# Exploring the interface between a minibinder and ClgR

The target, the transcriptional regulator ClgR: MASLVREVIGEVLRGARTSQGRTLREVSDAARVSLGYLSEVERGRKEPSSELLNAICDALRVPLSEVLLDAGERMAREERAAHTATTIDASTKIVIPPVVSLAVA

The starting design, a 92-residue minibinder: SNLKDEIARFVRREAQKVPQLQILFARYKNGELSPPELLDALDQELNRKVKGPLERFLEPRIPATVRFTVESFEELPDGSFEMTVKARVTPN

Predicted complex (target, then binder):
């Protein structure tokens, strides 16, 4: 399954944010976008306009050109892999039990 | 069984060993995290704690980079949470 451009760009943006230790709230506030919108951009569910993409990059203090170069490099690796080996998407459901309560003291 | 099934079983087993996942769902339940914040934090914990082990598990068959995304979650009647997790395995 080939990645969409918006998915790769979203991954690069998210990587930049998390590597800086910043929260969705911090970056969305700085970029003047909603927290939900930034989340969807990072997850590849929304494609931002050039203006919003630039605003997000400014908020991250990462040049847009660097984001695009990284995205291009990731896409190139994926295109080469399609000729030799296939990307695998494995999905599963995981049940997480509730936290065990402390005894009443 | 095929490789996808092996990956799925490995992830289910290893995720149960990450206590921070329970803590994150508790924070969500307490109103400390919105749904997008919970998804972001779950992604980060899986990529921090399960990515390396899965990459090592796969290495003898296919050297690869793994990336986790939590696609969705829901609360079950018993207070547990079910999350749907995608592991994207990209050959190196």
């Amino acid at each position: 399954m080939a990645s969409l451009v918006r998915e790769v760009i979203g991954e690069v943006l998210r990587g930049a944010r998390t590597s800086q230790g910043r929260t969705l709230r911090e970056v969305s506030d700085a970029a003047r976008v909603s927290l939900g919108y930034l989340s969807e951009v990072e997850r590849g569910r929304k494609e931002p306009s050039s203006e919003l993409l630039n605003a997000i990059c400014d908020a991250l203090r990462v040049p847009l050109s660097e984001v695009l170069l990284d995205a291009g490099e990731r896409m190139a690796r994926e295109e080469r892999a399609a000729h030799t080996a296939t990307t695998i998407d494995a999905s599963t459901k995981i049940v997480i039990p509730p936290v065990v309560s402390l005894a009443v003291a | 069984s095929n490789l996808k099934d092996e990956i799925a079983r490995f992830v289910r087993r290893e995720a149960q060993k990450v206590p921070q996942l329970q803590i994150l769902f508790a924070r969500y339940k307490n109103g400390e995290l919105s749904p997008p914040e919970l998804l972001d934090a779950l992604d980060q914990e899986l990529n921090r704690k399960v990515k390396g082990p899965l990459e090592r598990f796969l290495e003898p068959r296919i050297p690869a980079t793994v990336r986790f995304t939590v696609e969705s979650f829901e609360e079950l009647p018993d207070g547990s949470f079910e999350m749907t997790v995608k592991a994207r395995v990209t050959p190196n």

The site has two parts. An extended stretch of ClgR, Ile88 to Ile96, pairs with the binder's second strand and lies against its first two helices. A helical patch of ClgR, including Arg14, Arg17, Arg25 and Arg43, faces the binder's third helix.

All structures and outcomes here come from computation, not laboratory measurement. Each step changes the incumbent, the best design so far.

## Step 1: Ile7→Val/Arg12→Glu/Asp40→Ser/Ala87→Leu

In helix 1, Ile7 touches target Ala90 and Arg12 hydrogen-bonds to target Thr92. Asp40 in helix 3 forms salt bridges with target Arg14 and Arg17, while Ala87 in strand 2 pairs backbones with target Ala90.

Predicted binding shows a large loss relative to the starting design. The variant cannot be placed reliably on ClgR, so the cause is uncertain, though serine cannot replace aspartate's charge.

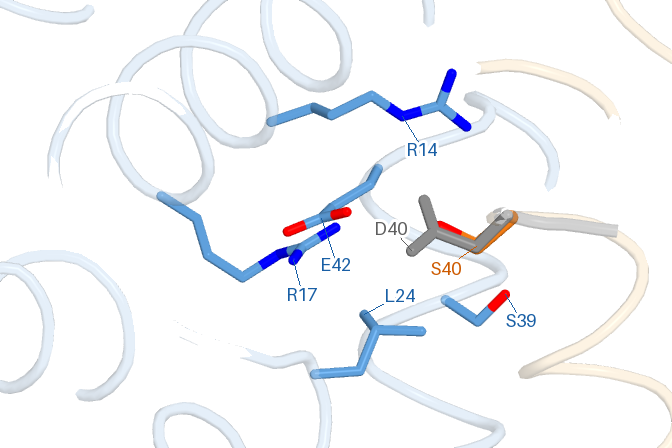
Asp40→Ser near target Arg14 and Arg17, with the old side chain gray, the new one orange and target residues blue. The close-ups each come from a single predicted structure, whose polar contacts are dashed; the text counts only contacts that most of the models share.

## Step 2: Gln22→Phe/Lys86→Met

Gln22 in helix 2 rests on target Ile96 and Pro97 and hydrogen-bonds to nearby backbone. Lys86 in strand 2 touches target Asp89.

Predicted affinity is roughly retained, and the incumbent stays. Phe22 keeps the packing without the hydrogen bonds, and Met86 also reaches target Ser91. Those bonds seem dispensable, or their loss is offset.

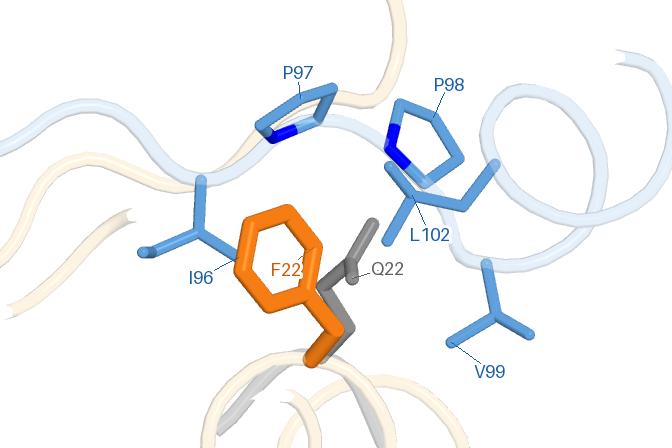
Gln22→Phe beside target Ile96, Pro97 and Pro98.

## Step 3: Lys4→Glu/Gln44→Glu

Lys4 in helix 1 contacts target Ile88 and the backbone of target Asp89. Gln44 in helix 3 touches target Thr18.

The modelled hold is tighter, and both changes carry forward. Glu4 still meets target Ile88, while Glu44 only grazes target Arg14, which loses its salt bridge to binder Asp43. Extra negative charge may suit the arginine-rich patch, but neither change is tested alone.

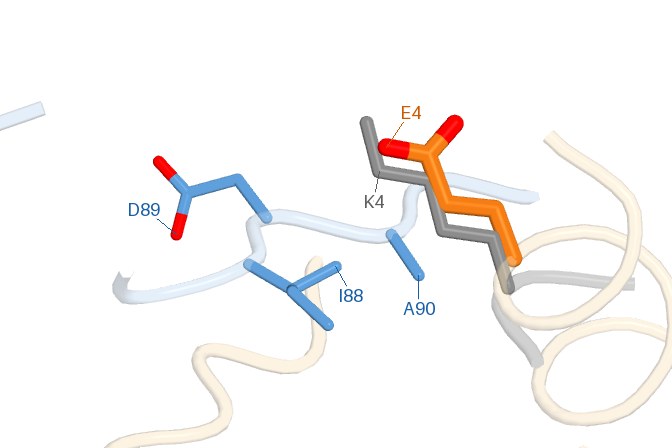
Lys4→Glu beside target Ile88, Asp89 and Ala90.

## Step 4: Ala26→Arg/Leu39→Gly/Ala87→Lys/Arg88→Asn

In the helices, Ala26 grazes target Val99 and Leu39 leans on target Arg43. Next to the backbone-paired Ala87, Arg88 forms salt bridges with target Glu7 and Asp89.

This variant is predicted to associate far less readily than the incumbent. Asn88 loses the bridges, Gly39 loses the packing, and Lys87 trades strand pairing for other hydrogen bonds. Glycine may also destabilize helix 3.

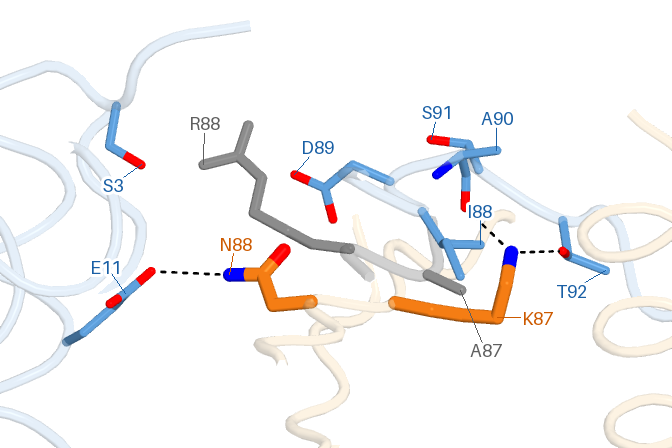
Arg88→Asn/Ala87→Lys near target Asp89, Ala90 and Thr92.

## Step 5: Glu59→Ala/Phe68→Leu

Neither Glu59 in helix 3 nor Phe68 in strand 1 consistently touches ClgR.

Computed binding strength grows, so both changes join the incumbent. The new residues also lack lasting contacts, although binder Arg12 now reaches target Ile94. The contacts explain little; a subtle adjustment of the fold is possible.

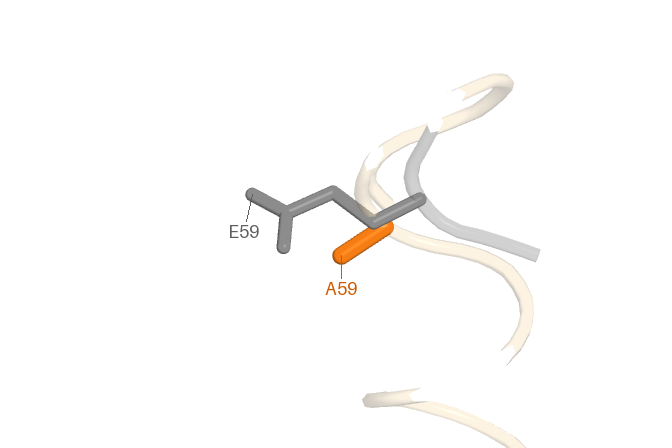
Glu59→Ala, with no target residue close enough to draw.

## Step 6: Glu4→Gly/Leu39→Gln/Val85→Tyr/Ala87→Trp

Glu4 touches target Ile88, and Leu39 touches target Arg43. In strand 2, Val85 and Ala87 pair with target Thr92 and Ala90.

For predicted binding, the result is a large loss. The aromatic residues keep the pairing and add packing, but Gly4 disengages, and binder Ile7, Ala8 and Arg12 lose contacts. Bulk on the strand may push helix 1 away from ClgR.

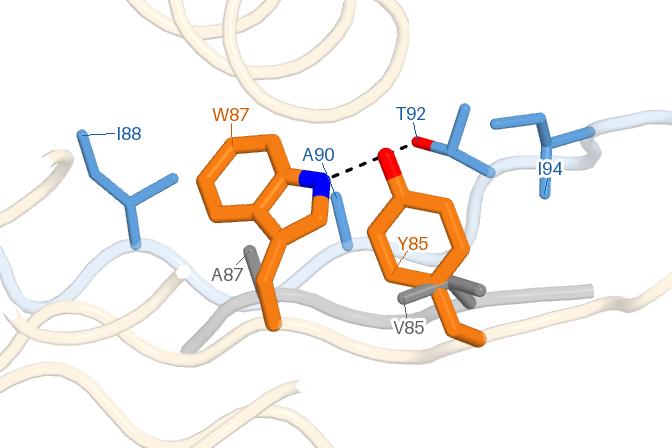
Val85→Tyr/Ala87→Trp beside target Ile88, Ala90, Thr92 and Ile94.

## Step 7: Asp40→Leu/Asp78→Glu/Met83→Ala/Lys86→Arg

Asp40 bridges target Arg14 and Arg17, and loop residue Asp78 skims target Pro98. In strand 2, Met83 lies against target Ile94 and Ile96, and Lys86 against target Asp89.

Predicted affinity is greatly diminished. Leu40 forfeits the bridges, Ala83 no longer reaches target Ile96, and Glu78 makes no lasting contact. These losses probably outweigh Arg86's new salt bridge to target Asp89.

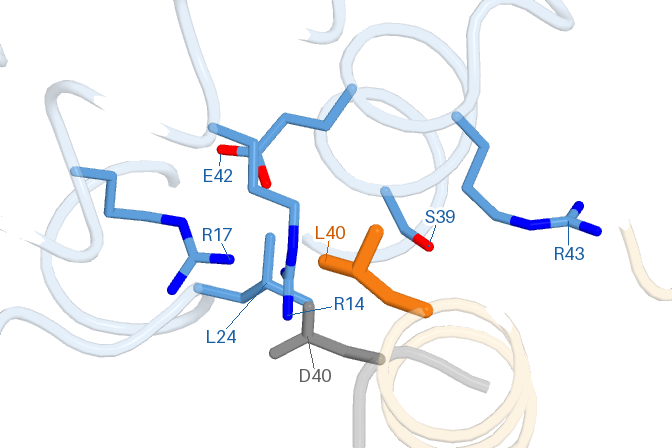
Asp40→Leu among target Arg14, Arg17, Leu24 and Arg43.

## Step 8: Phe25→Ala/Val89→Ser

Phe25 in helix 2 touches target Ile96, while Val89 in strand 2 pairs with target Ile88.

The modelled hold is neither appreciably tighter nor looser, so the incumbent stands. Ala25 loses its contact, apparently at little cost. Ser89 preserves the pairing, which uses backbone atoms that serine also supplies.

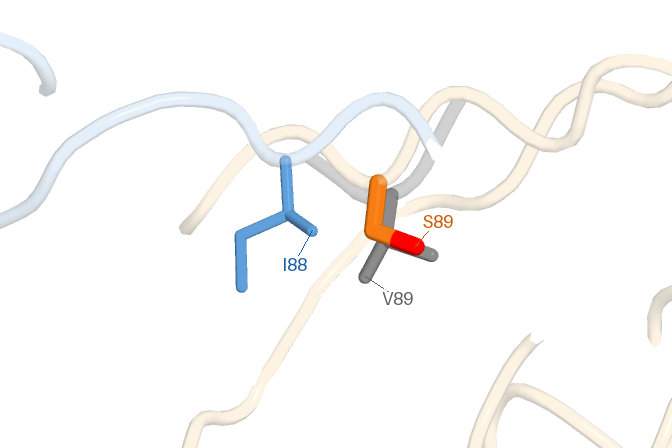
Val89→Ser beside target Ile88.

## Step 9: Pro19→Arg/Ser34→Ala/Pro63→Ser/Glu74→Arg

Loop residue Ser34 brushes target Leu35. Pro19 in helix 2, Pro63 in a loop and Glu74 in strand 1 have no regular target partners.

The variant is expected to associate more readily, and it becomes the incumbent. Ala34 lightly touches target Arg25 and Leu35, while the others remain uninvolved. Direct contacts do not account for the gain.

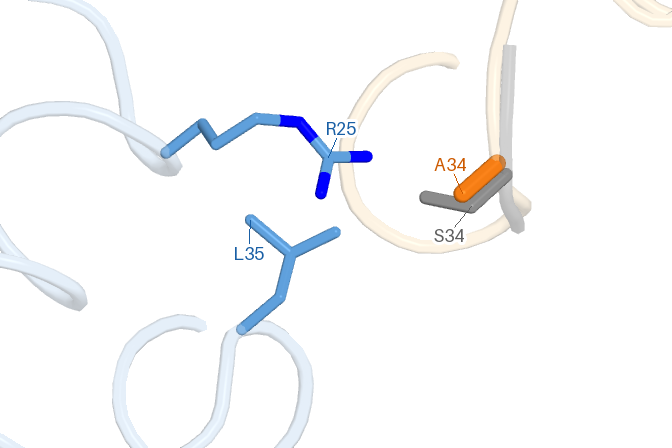
Ser34→Ala near target Arg25 and Leu35.

## Step 10: Val66→Ala/Arg67→Leu

In strand 1, Val66 has no consistent target contact, while Arg67 forms a salt bridge with target Glu11.

Computed binding strength persists at about the same level, and neither change is kept. Leu67 still lies against target Glu11, suggesting that packing can suffice here without the charge pair.

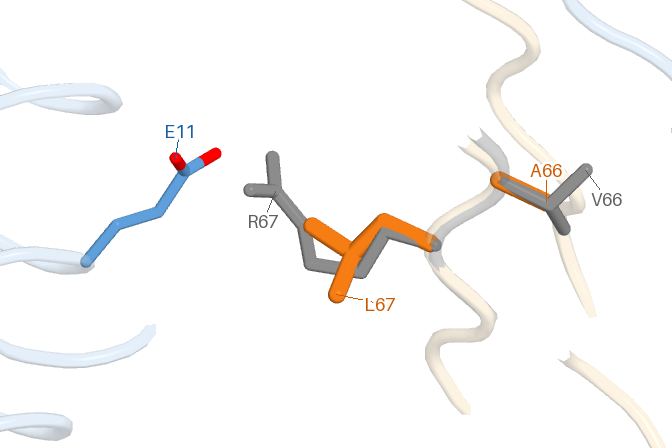
Arg67→Leu/Val66→Ala near target Glu11.

## Step 11: Arg67→Glu/Met83→Ile

Arg67 pairs with target Glu11, and Met83 contacts target Ile94 and Ile96.

Predicted binding registers a loss against the incumbent. Glu67 leaves target Glu11, plausibly through charge repulsion. Ile83 keeps methionine's partners, but binder Ala15 loses target Ile94, so the branched side chain may also fit less well.

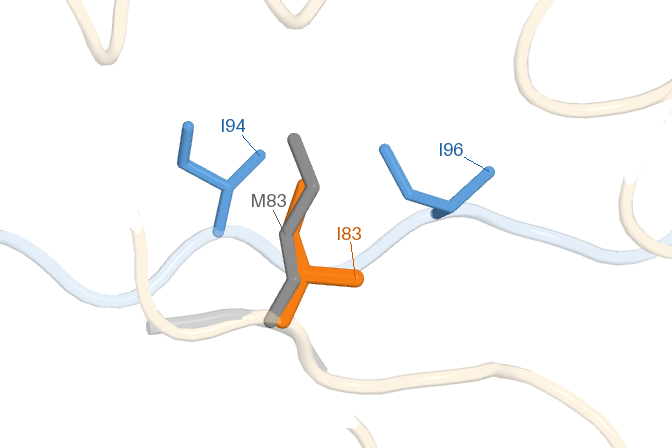
Met83→Ile beside target Ile94 and Ile96.

## Step 12: Pro36→Trp/Met83→Lys

Pro36 in helix 3 sits against target Leu35 and Gly36, and Met83 against target Ile94 and Ile96.

Modelled affinity falls sharply. Trp36 adds contacts with target Ser39 and Glu40, and Lys83 still reaches both isoleucines. Placing a charge in that hydrophobic spot is probably costly, though tryptophan's bulk may contribute.

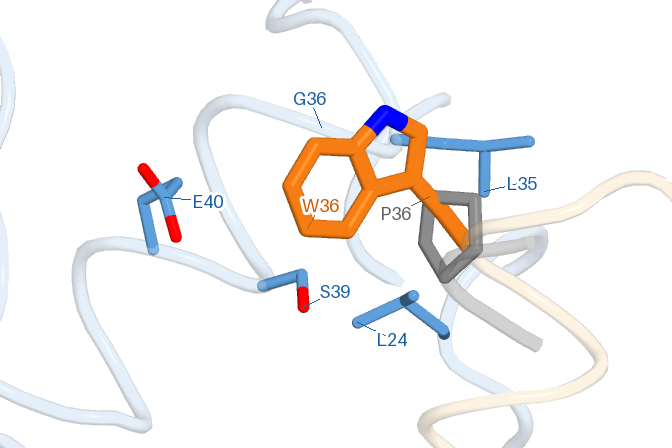
Pro36→Trp near target Leu35, Gly36, Ser39 and Glu40.

## Step 13: Glu4→Asp/Arg12→Met/Gln22→Met/Asp40→Asn

Glu4 touches target Ile88, Arg12 and Gln22 hydrogen-bond along ClgR's extended segment, and Asp40 bridges target Arg14 and Arg17.

The predicted hold is looser. Asp4 makes only glancing contact, and the methionines pack without those hydrogen bonds. Asn40 hydrogen-bonds to target Arg17 but lacks a charge, a loss that binder Asp43's renewed bridge to target Arg14 may only partly offset.

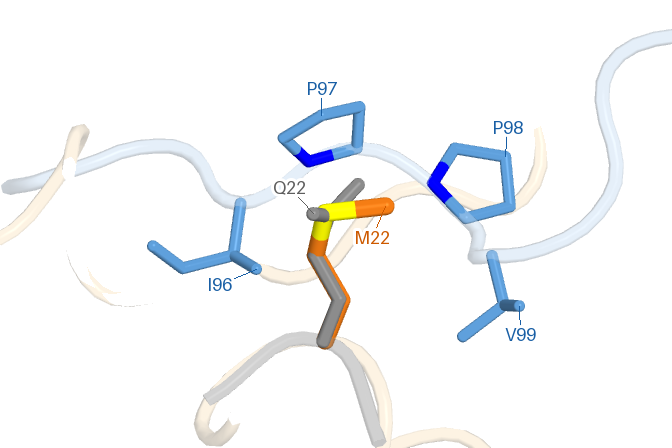
Gln22→Met beside target Ile96, Pro97 and Val99.

## Step 14: Glu37→Tyr/Val89→Phe

Glu37 in helix 3 forms a salt bridge with target Arg25, and Val89 pairs backbones with target Ile88.

The variant is predicted to associate much less readily. Tyr37 replaces the bridge with a hydrogen bond, Phe89 packs without pairing, and binder Arg88 swaps target Glu7 and Asp89 for target Glu11. Both parts of the interface probably suffer.

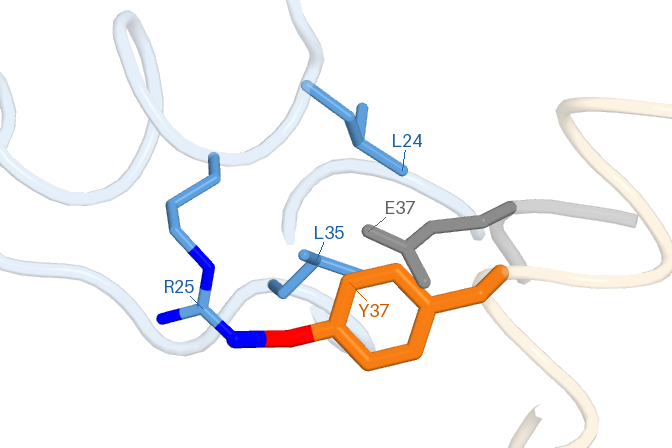
Glu37→Tyr near target Leu24, Arg25 and Leu35.

## Step 15: Leu76→Tyr/Pro91→Tyr

Leu76 in strand 1 touches target Val95. Pro91 in strand 2 rests on target Ala85 and Thr86.

Computed binding strength shrinks. Tyr76 keeps its partner and Tyr91 gains backbone pairing with target Thr86, while binder Gln22 and Lys86 lose some packing. These mixed shifts offer no clear explanation.

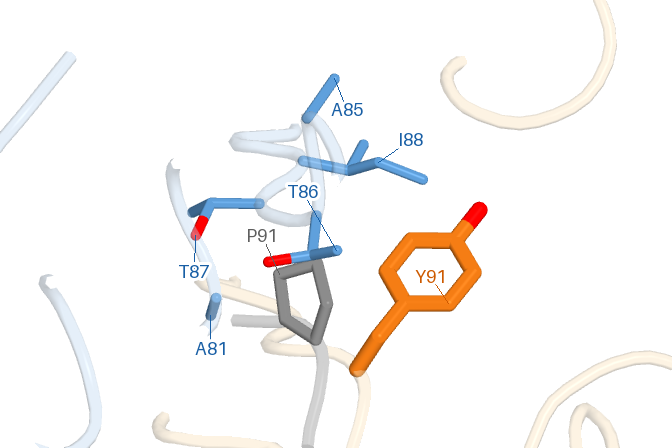
Pro91→Tyr near target Ala85, Thr86 and Ile88.

## Step 16: Gln16→Glu/Glu37→Lys/Arg67→Lys/Ala87→Ile

Gln16 in helix 1 touches target Ile94. Glu37 and Arg67 bridge to target Arg25 and Glu11, respectively, and Ala87 pairs with target Ala90.

Predicted binding suffers a large loss. Lys67 keeps its bridge, but Glu16 disengages and Lys37 loses target Arg25, probably repelled by it. Ile87 presses on target Ala90 while binder Ile7 loses that contact, again suggesting crowding.

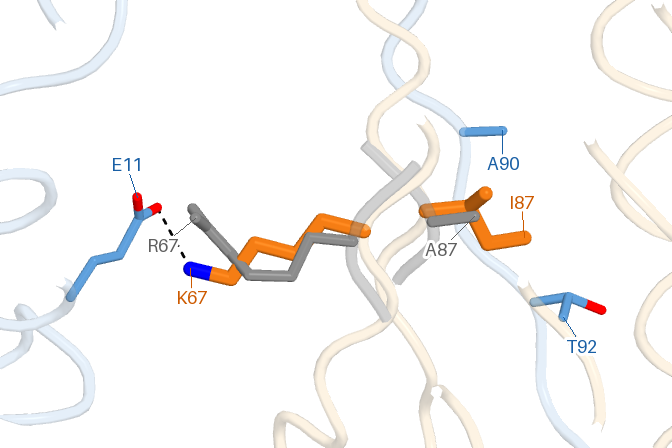
Ala87→Ile/Arg67→Lys near target Glu11, Ala90 and Thr92.

## The final design

The best design comes from step 9 and carries Lys4→Glu/Pro19→Arg/Ser34→Ala/Gln44→Glu/Glu59→Ala/Pro63→Ser/Phe68→Leu/Glu74→Arg. It is predicted to bind far better than the starting design, with a confidently modelled interface.

Its sequence: SNLEDEIARFVRREAQKVRQLQILFARYKNGELAPPELLDALDEELNRKVKGPLERFLAPRISATVRLTVESFRELPDGSFEMTVKARVTPN

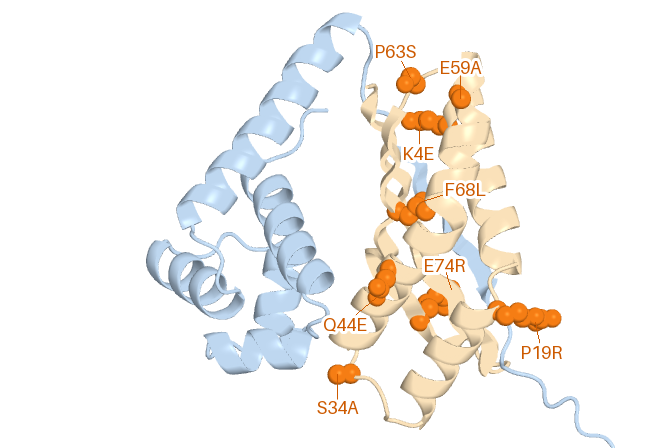
The final complex, with ClgR pale blue, the binder pale orange and side chains that differ from the start as orange spheres.

## What ClgR wants from a binder

The predictions favor a strand that pairs with ClgR through binder positions 81, 83, 85, 87 and 89. Flexible, hydrophobic Met83 appears to suit target Ile94 and Ile96, while small Ala87 seems to leave room for helix 1. Charge matching looks important too: binder Glu37 and Asp40 face target arginines, and binder Arg88 meets target Glu7 and Asp89.

The predictions disfavor bulk at binder position 87, a short or charged residue at 83, and removing the acids at 37 and 40. Position 89 accepts serine, whereas phenylalanine accompanies lost pairing. Because every step combines changes, these assignments remain inferences.

Binder positions 22, 25 and 67 tolerate some uncharged replacements. The predicted gains all come from changes at the interface's edge or beyond, which favors preserving the paired strand and its supporting chemistry while exploring around them.